Client: The site on this enterobacterial DeoR family regulator mixes greasy side chains with polar backbone along a strand and a loop. How does a minibinder cover the former while satisfying the latter?
Target: MIPIERHQRILALVEQRGAVSINELTEILGVSHMTIRRDVSKLEEQGLLVSVSGGVRAVSRLAAEPSHLVKSTLQSEEKQAIGALAASHIAKNSCIYLDAGTTTLALARAILDRNDLQVVTNDFEITQLLIDASQCGVIHTGGTLCRENRSCVGESAARTLRHLAYRYGLYLRQRLGQSRDIHP
Starting binder: MEKRLKKLFEFIEKIDEYFDENDDDSDYEYVAFVDEDGNSTVDVFKDGVFYFGYLDKDNKIHFKKL

Folding the sequences together gives this model.
């Protein structure tokens, strides 16, 4: 398991359970106590969790009942953190697909300085952002416009693949035409 | 690049098939990746939960809750 995956697992466990012991993390993740302590130290330095005696707990569990403004801000910060974490998973020269959504938009904002990515998306807001503020290659899947959402949220993989096969010529269309259509 | 895009399209199909079979009306968003070595991974954001997915050597998709 690479370190970024392990850090994500630690954060998820702490969020789910409120607090998790170092021993539990060692057992669940199959790594040494020293590895867990290093991970926790890094995550605590980033403000993502808090060390307690023998374990760690979520930063969000320390807050008193927040106002609606504080709750709204915390949700935005969570999407930004998730987007940044997902961006760190993107290896050099990757091809990536960004499904429509506000969390994937936060990821798109985290990769604007990349010039080595080929991005595929069905979202018009993500497309506009990447055109305006990045050097990424961008392929939009196209299709019927959903004016309400300004995107093609919830489109099936089969419809996405048919659009991409059309854009990349008859070879891709012939391969996809041998597959059965998938309906939602 | 063309090979990686083909892998990406195939992986998207598997991801969507997985969630069609297991979706319980929850909304989800995902980001699928194919790196320069052809490794396929996905991050899924569903109901405020982050899942990590990958293809194994037998082209089976596996998810881990994060």
């Amino acid at each position: 398991m690479i370190p970024i995956e392990r850090h994500q697992r630690i954060l998820a466990l702490v969020e789910q359970r409120g607090a998790v012991s170092i021993n539990e993390l060692t057992e669940i993740l199959g790594v040494s106590h020293m590895t867990i302590r290093r991970d926790v130290s890094k995550l605590e330095e980033q403000g993502l969790l808090v060390s307690v005696s023998g374990g760690v707990r979520a930063v969000s569990r320390l807050a008193a009942e927040p106002s609606h403004l504080v709750k709204s801000t915390l949700q935005s910060e969570e999407k930004q953190a998730i987007g940044a974490l997902a961006a760190s998973h993107i290896a050099k020269n990757s091809c990536i697909y960004l499904d429509a959504g506000t969390t994937t938009l936060a990821l798109a904002r985290a990769i604007l300085d990349r010039n080595d990515l080929q991005v595929v998306t069905n979202d018009f807001e993500i497309t506009q952002l990447l055109i305006d503020a990045s050097q990424c290659g961008v392929i939009h899947t196209g299709g019927t416009l959903c004016r309400e959402n300004r995107s093609c949220v919830g489109e099936s993989a089969a419809r996405t693949l048919r659009h991409l096969a059309y854009r990349y010529g008859l070879y891709l269309r012939q391969r996809l035409g041998q597959s059965r259509d998938i309906h939602p | 690049m063309e090979k990686r895009l083909k892998k990406l399209f195939e992986f998207i199909e598997k991801i969507d098939e997985y969630f069609d079979e297991n979706d319980d009306d929850s909304d989800y968003e995902y980001v699928a990746f194919v790196d320069e070595d052809g490794n396929s991974t996905v991050d899924v954001f569903k109901d405020g939960v982050f899942y990590f997915g990958y293809l194994d050597k037998d082209n089976k998709i596996h998810f881990k809750k994060l």

Consultant: We can judge by mutating the binder and comparing each variant with the current lead. All structures and effects here are computed from predicted interfaces, and none is measured.

Client: Take Tyr30 to His with Asp35 to Leu. Tyr30 packs against target Tyr97 and Asp99, pairing backbones with Asp99; Asp35 grazes Ala91 and Ser94.

Consultant: The variant underperforms badly in silico. No reliable binding mode emerges, so the cause stays unclear.

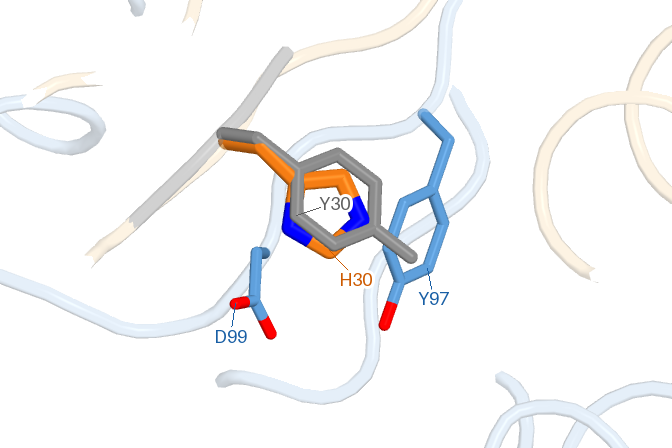
Tyr30 to His, overlaid on the earlier pose near Tyr97 and Asp99, with the old side chain gray, the new orange and target residues blue. Each close-up shows one of several predicted models, with close polar atoms joined by dashes; only those that persist from model to model count as bonds in the text.

Client: What about Asp16 to Gln, Asp24 to Glu and Asp43 to Leu? Asp16 brushes target Ser156 and Ala157, Asp24 has no steady partner, and Asp43 hydrogen-bonds to His89.

Consultant: The modelled interface improves, making this the current lead. Leu43 rests on target Ala86 and His89, Gln16 skims Ala158, and Glu24 stays free. This helix face may prefer nonpolar cover to a carboxylate, though Leu43 is not tested alone.

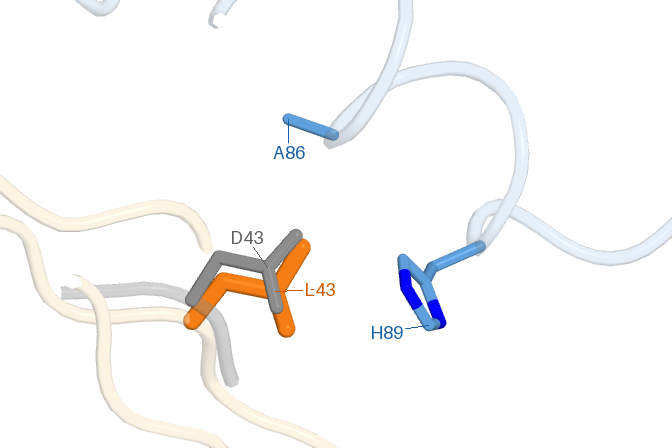
Asp43 to Leu beside target Ala86 and His89.

Client: And Glu29 to Thr, Tyr30 to Arg and Phe52 to Asn? Glu29 hydrogen-bonds to the target backbone from Thr102 to Thr104, Tyr30 lies on Tyr97 and Asp99, and Phe52 grazes His89.

Consultant: Computed binding goes down. Arg30 forms a salt bridge with target Asp99, but the backbone pairing disappears, Thr29 merely packs on Thr103, and Asn52 loses touch. The ion pair probably cannot repay the lost hydrogen bonds.

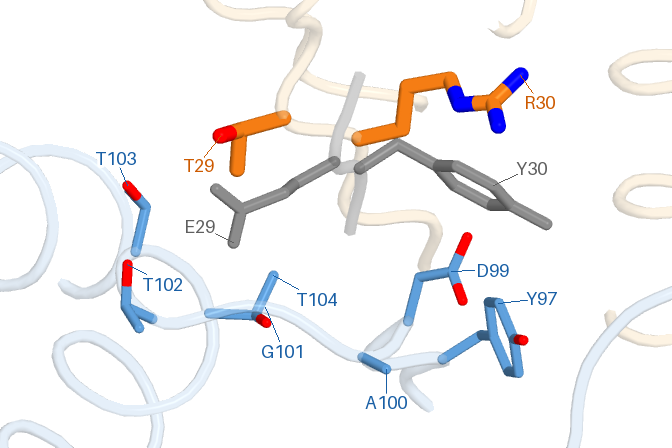
Glu29 to Thr and Tyr30 to Arg near target Tyr97 and Asp99 through Thr104.

Client: Consider Glu24 to Asp with Ala32 to Gln. Glu24 has no partner; Ala32 pairs backbones with target Tyr97.

Consultant: The modelled interface deteriorates sharply. Gln32 keeps its pairing, but binder Tyr30 loses its bond to target Asp99. A longer side chain may disturb the neighbouring strand contacts.

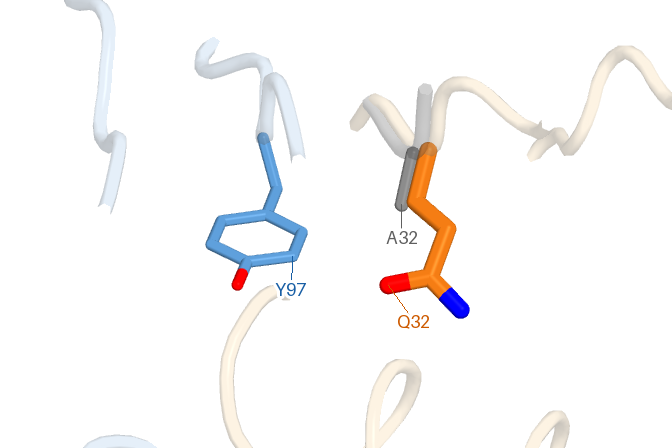
Ala32 to Gln at target Tyr97.

Client: How about Asp23 to Asn, Ala32 to His and Phe33 to Arg? Asp23 is free, Ala32 pairs with target Tyr97, and Phe33 contacts His89, Ile90, Ser94 and Ile96.

Consultant: Computed binding goes down steeply, with no dependable pose. Bulk at 32 and charge beside the target's isoleucines are plausible culprits.

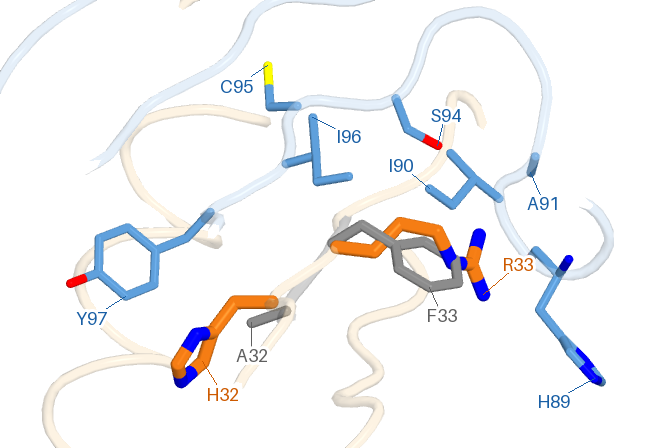
Phe33 to Arg and Ala32 to His, overlaid on the earlier pose near target His89, Ile90, Ile96 and Tyr97.

Client: Take Glu29 to Asp, Phe45 to Tyr and Leu66 to Phe. Glu29 bonds to target Thr102 through Thr104, Phe45 touches Ile82 and Thr103, and Leu66 brushes His89.

Consultant: This underperforms in silico. Tyr45 keeps its partners and Phe66 packs on target His89, but Asp29 hydrogen-bonds only to Thr103. Those threonines begin a helix, whose exposed backbone NH groups suit a carboxylate; aspartate seems too short to span them.

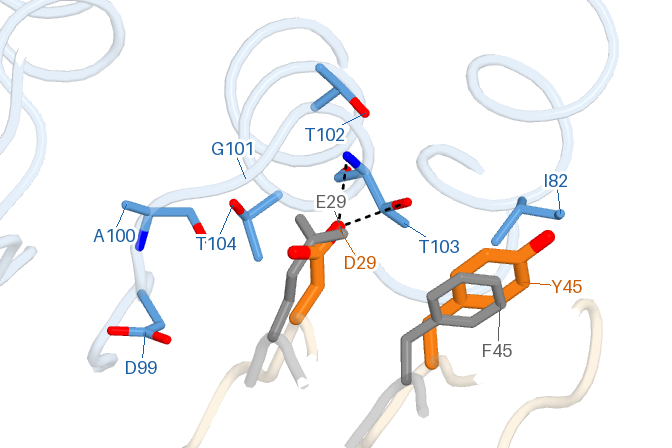
Glu29 to Asp and Phe45 to Tyr near target Ile82 and Gly101 through Thr104.

Client: And Arg4 to Leu, Phe9 to Trp and Glu29 to Thr? Arg4 bonds to target Asn93's backbone and touches Cys95, Phe9 contacts Val120, Leu164 and Ala165, and Glu29 caps that helix.

Consultant: The modelled interface deteriorates. Leu4 retains only target Cys95, Trp9 shifts to Ala158, Leu161 and Arg162, and Thr29 bonds to Ala100's backbone instead. The missing polar anchors likely matter.

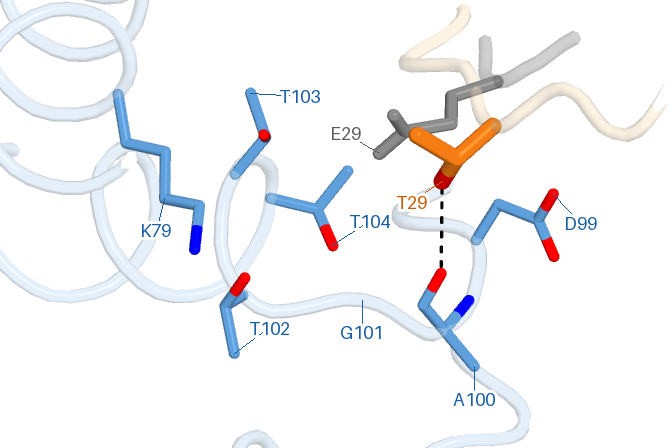
Glu29 to Thr near target Ala100 through Thr104.

Client: What of Arg4 to His, Glu29 to Tyr and Val34 to Ile? Their backbone partners on the target are, respectively, Asn93, Thr102 through Thr104, and Cys95.

Consultant: The variant underperforms heavily in silico and yields no trustworthy pose. Losing the carboxylate may contribute, but the mutations cannot be separated.

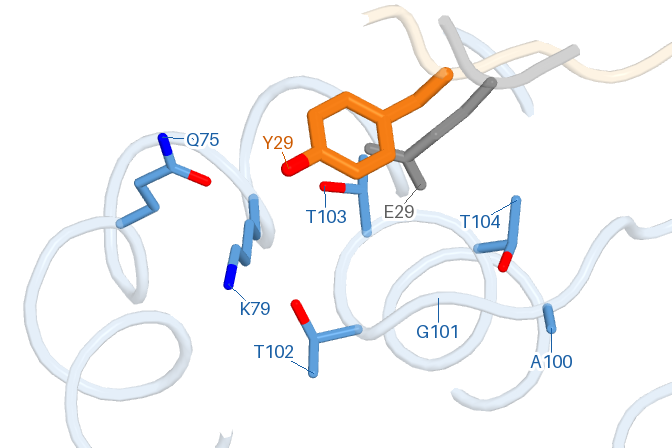
Glu29 to Tyr, overlaid on the earlier pose near target Ala100 through Thr104.

Client: Consider Glu2 to Asp with Phe52 to Tyr. Glu2 leans on target Tyr168 and Leu172; Phe52 grazes His89.

Consultant: Computed binding is essentially unchanged, so the current lead stays. Neither new residue holds a steady contact, suggesting the old ones add little.

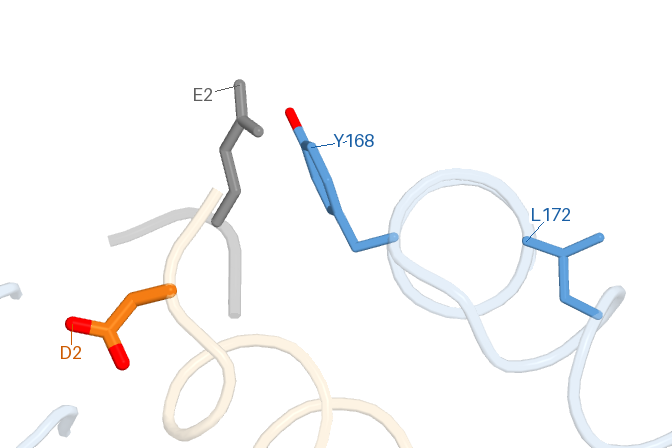
Glu2 to Asp near target Tyr168 and Leu172.

Client: How about Glu36 to Arg and Phe45 to Pro? Glu36 hydrogen-bonds to target Asn93; Phe45 packs against Ile82 and Thr103.

Consultant: Here computed binding goes down. Arg36 only skims target Lys92 and Asn93, while Pro45 loses Ile82. Arginine beside lysine may be unfavorable, and proline, lacking a backbone NH, suits strands poorly.

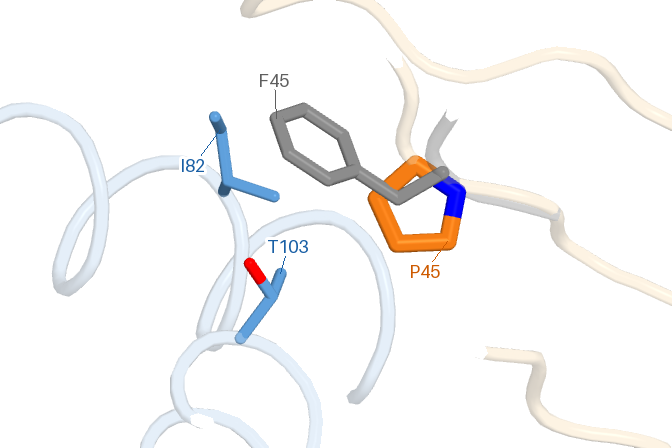
Phe45 to Pro near target Ile82 and Thr103.

Client: And Glu29 to Arg with Val31 to Ser? Glu29 caps the target helix at Thr102; Val31 nestles against Ile96, Leu98 and Leu107.

Consultant: The modelled interface deteriorates. The binder shifts, Arg29 bonds to target Ala100's backbone, and Ser31 makes only glancing contacts. A cation presumably cannot replace the cap, nor a small hydroxyl the nonpolar packing.

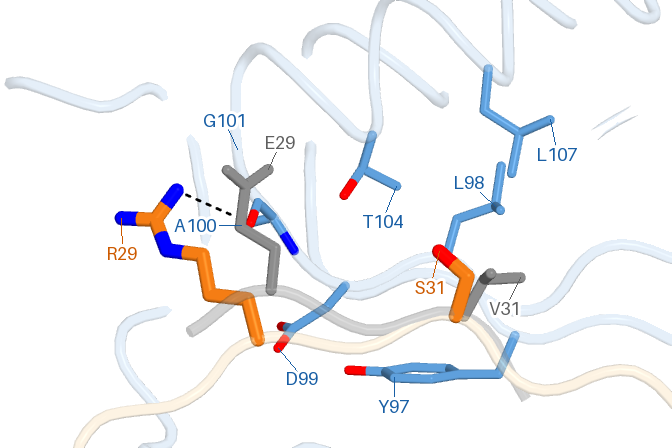
Glu29 to Arg and Val31 to Ser near target Leu98, Ala100, Thr104 and Leu107.

Client: Take Arg4 to Gln with Phe50 to Leu. Arg4 engages target Asn93's backbone and Cys95; Phe50 covers Leu85 and Ala86.

Consultant: This outperforms in silico and becomes the current lead. Both replacements keep their partners, and binder Leu66 now packs on target His89. Apparently neither charge nor ring is required, though the contacts don't clearly explain the gain.

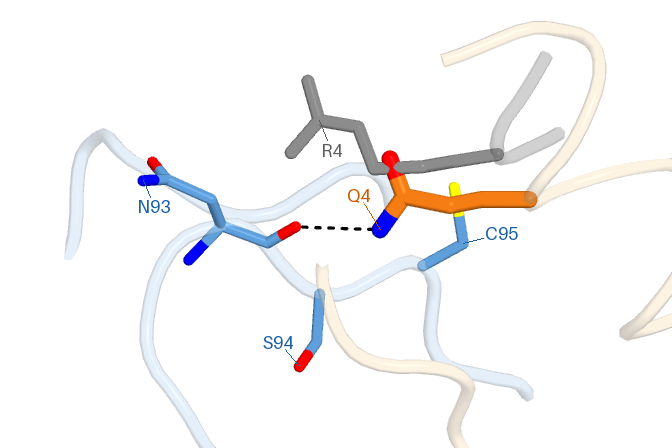
Arg4 to Gln beside target Asn93, Ser94 and Cys95.

Client: What about Gln4 to Arg, Lys6 to Glu and Phe33 to Arg? Gln4 bonds to target Asn93, Lys6 is free, and Phe33 contacts Ile90, Ser94 and Ile96.

Consultant: Computed binding goes down. Arg4 keeps the bond and Glu6 brushes target Ala165 and Gly169. Arg33 bonds to His89's backbone but abandons Ile90, perhaps a poor trade in a hydrophobic patch.

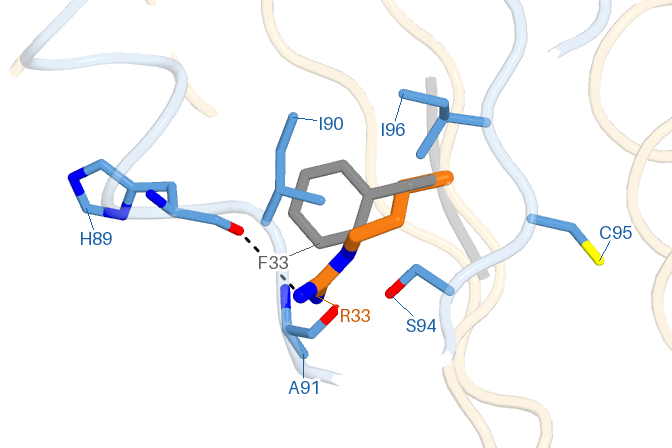
Phe33 to Arg near target His89, Ile90, Ser94 and Ile96.

Client: Consider Glu2 to Leu, Ala32 to Asp and Leu66 to Met. They meet target Leu172, Tyr97's backbone and His89, respectively.

Consultant: The variant underperforms in silico. Leu2 moves to target Tyr168, and the other two keep their partners, but binder Tyr30 stops packing on Asp99. Again, position 32 may lack room for more than alanine.

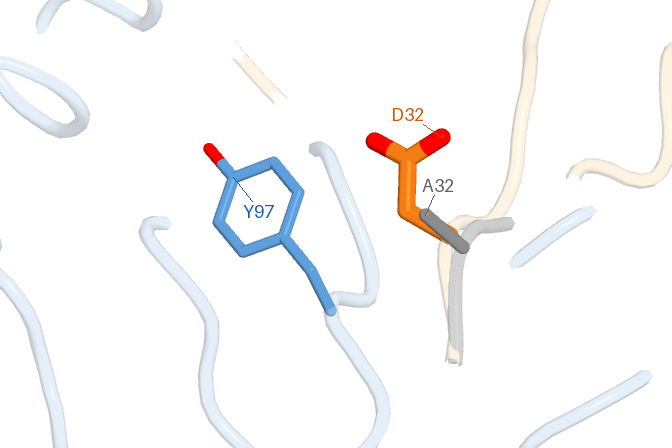
Ala32 to Asp at target Tyr97, with the old binder overlaid on the new pose.

Client: And Glu29 to Leu with Tyr30 to Ile? Glu29 provides the helix cap; Tyr30 engages target Tyr97 and Asp99.

Consultant: The modelled interface deteriorates. Both new residues scarcely reach the target, and their hydrogen bonds vanish. Greasy side chains apparently cannot substitute at this polar end of the strand.

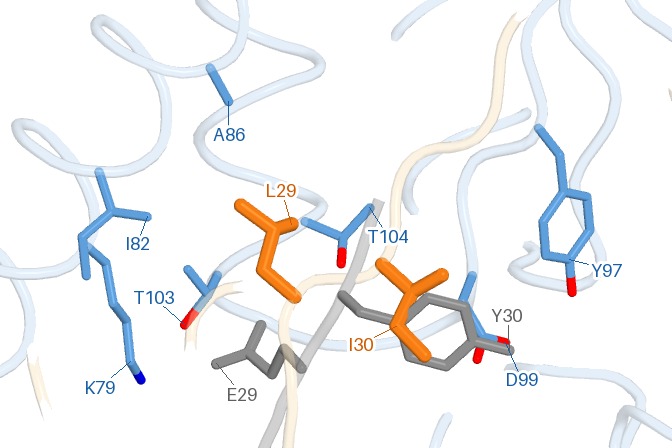
Glu29 to Leu and Tyr30 to Ile near target Tyr97, Asp99, Thr103 and Thr104.

Client: How about Phe9 to Val, Ala32 to Arg and Phe33 to Ile? Phe9 contacts target Val120, Leu161, Leu164 and Ala165; Ala32 pairs with Tyr97; Phe33 touches Ile90, Ser94 and Ile96.

Consultant: Computed binding goes down sharply. Val9 reaches only target Leu161, Ile33 loses Ser94, and Arg32 stays paired while pressing on Tyr97. Lost aromatic cover and crowding at 32 could both contribute.

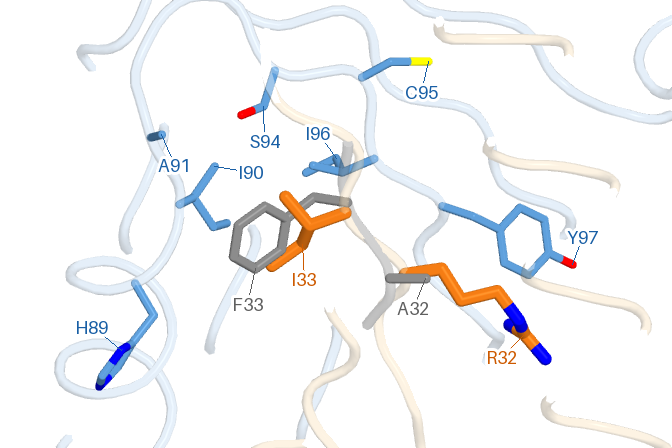
Phe33 to Ile and Ala32 to Arg near target Ile90, Ser94, Ile96 and Tyr97.

Client: Take Leu5 to Trp with Phe9 to Tyr. On the binder's helix, Leu5 touches target Cys95, Ile139 and Tyr168; Phe9 meets Val120, Leu161, Leu164 and Ala165.

Consultant: The modelled interface improves, and both are kept. Trp5 spans target Cys95, Val120, Ile139, Leu161 and Ala165, while Tyr9 lies along Ala158, Leu161, Arg162 and Ala165. The indole probably fills the hydrophobic groove better, leaving tyrosine its more polar rim.

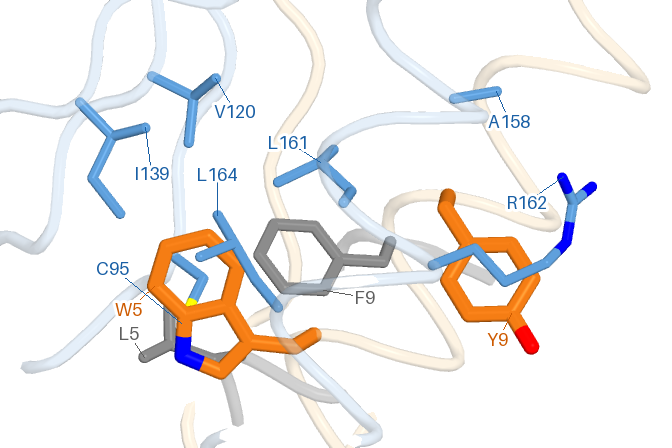
Leu5 to Trp and Phe9 to Tyr near target Cys95, Val120, Ile139, Ala158, Leu161 and Arg162.

Client: Which design is best overall?

Consultant: That variant, which far outperforms the start in silico, with a confidently predicted interface. It carries Arg4 to Gln, Leu5 to Trp, Phe9 to Tyr, Asp16 to Gln, Asp24 to Glu, Asp43 to Leu and Phe50 to Leu.
Final binder: MEKQWKKLYEFIEKIQEYFDENDEDSDYEYVAFVDEDGNSTVLVFKDGVLYFGYLDKDNKIHFKKL

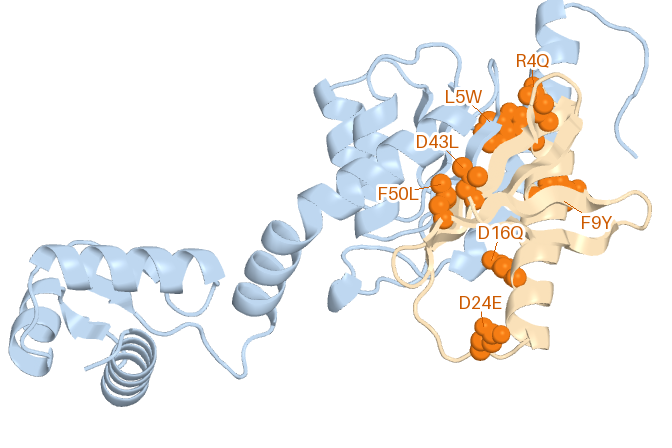
The final complex, with the target pale blue, the binder pale orange and side chains that differ from the start as orange spheres.

Client: So what does this target want?

Consultant: The predictions favor a binder strand pairing through Tyr30, Ala32 and Val34 with target Asp99, Tyr97 and Cys95, plus Glu29 capping the helix at Thr102. Nonpolar Val31 and Phe33 cover the target's Ile90, Ile96, Leu98 and Leu107, while Leu43, Phe45 and Leu50 cover its helix from Ile82 to His89. On the binder's helix, they favor large aromatics at 5 and 9 near target Leu161, and a hydrogen-bond donor at 4 for Asn93's backbone.

Because mutations come in groups, individual roles remain inferences. Still, the predictions argue against replacing Glu29 or Tyr30, enlarging Ala32, putting polar or charged residues at 31 or 33, and placing proline at 45.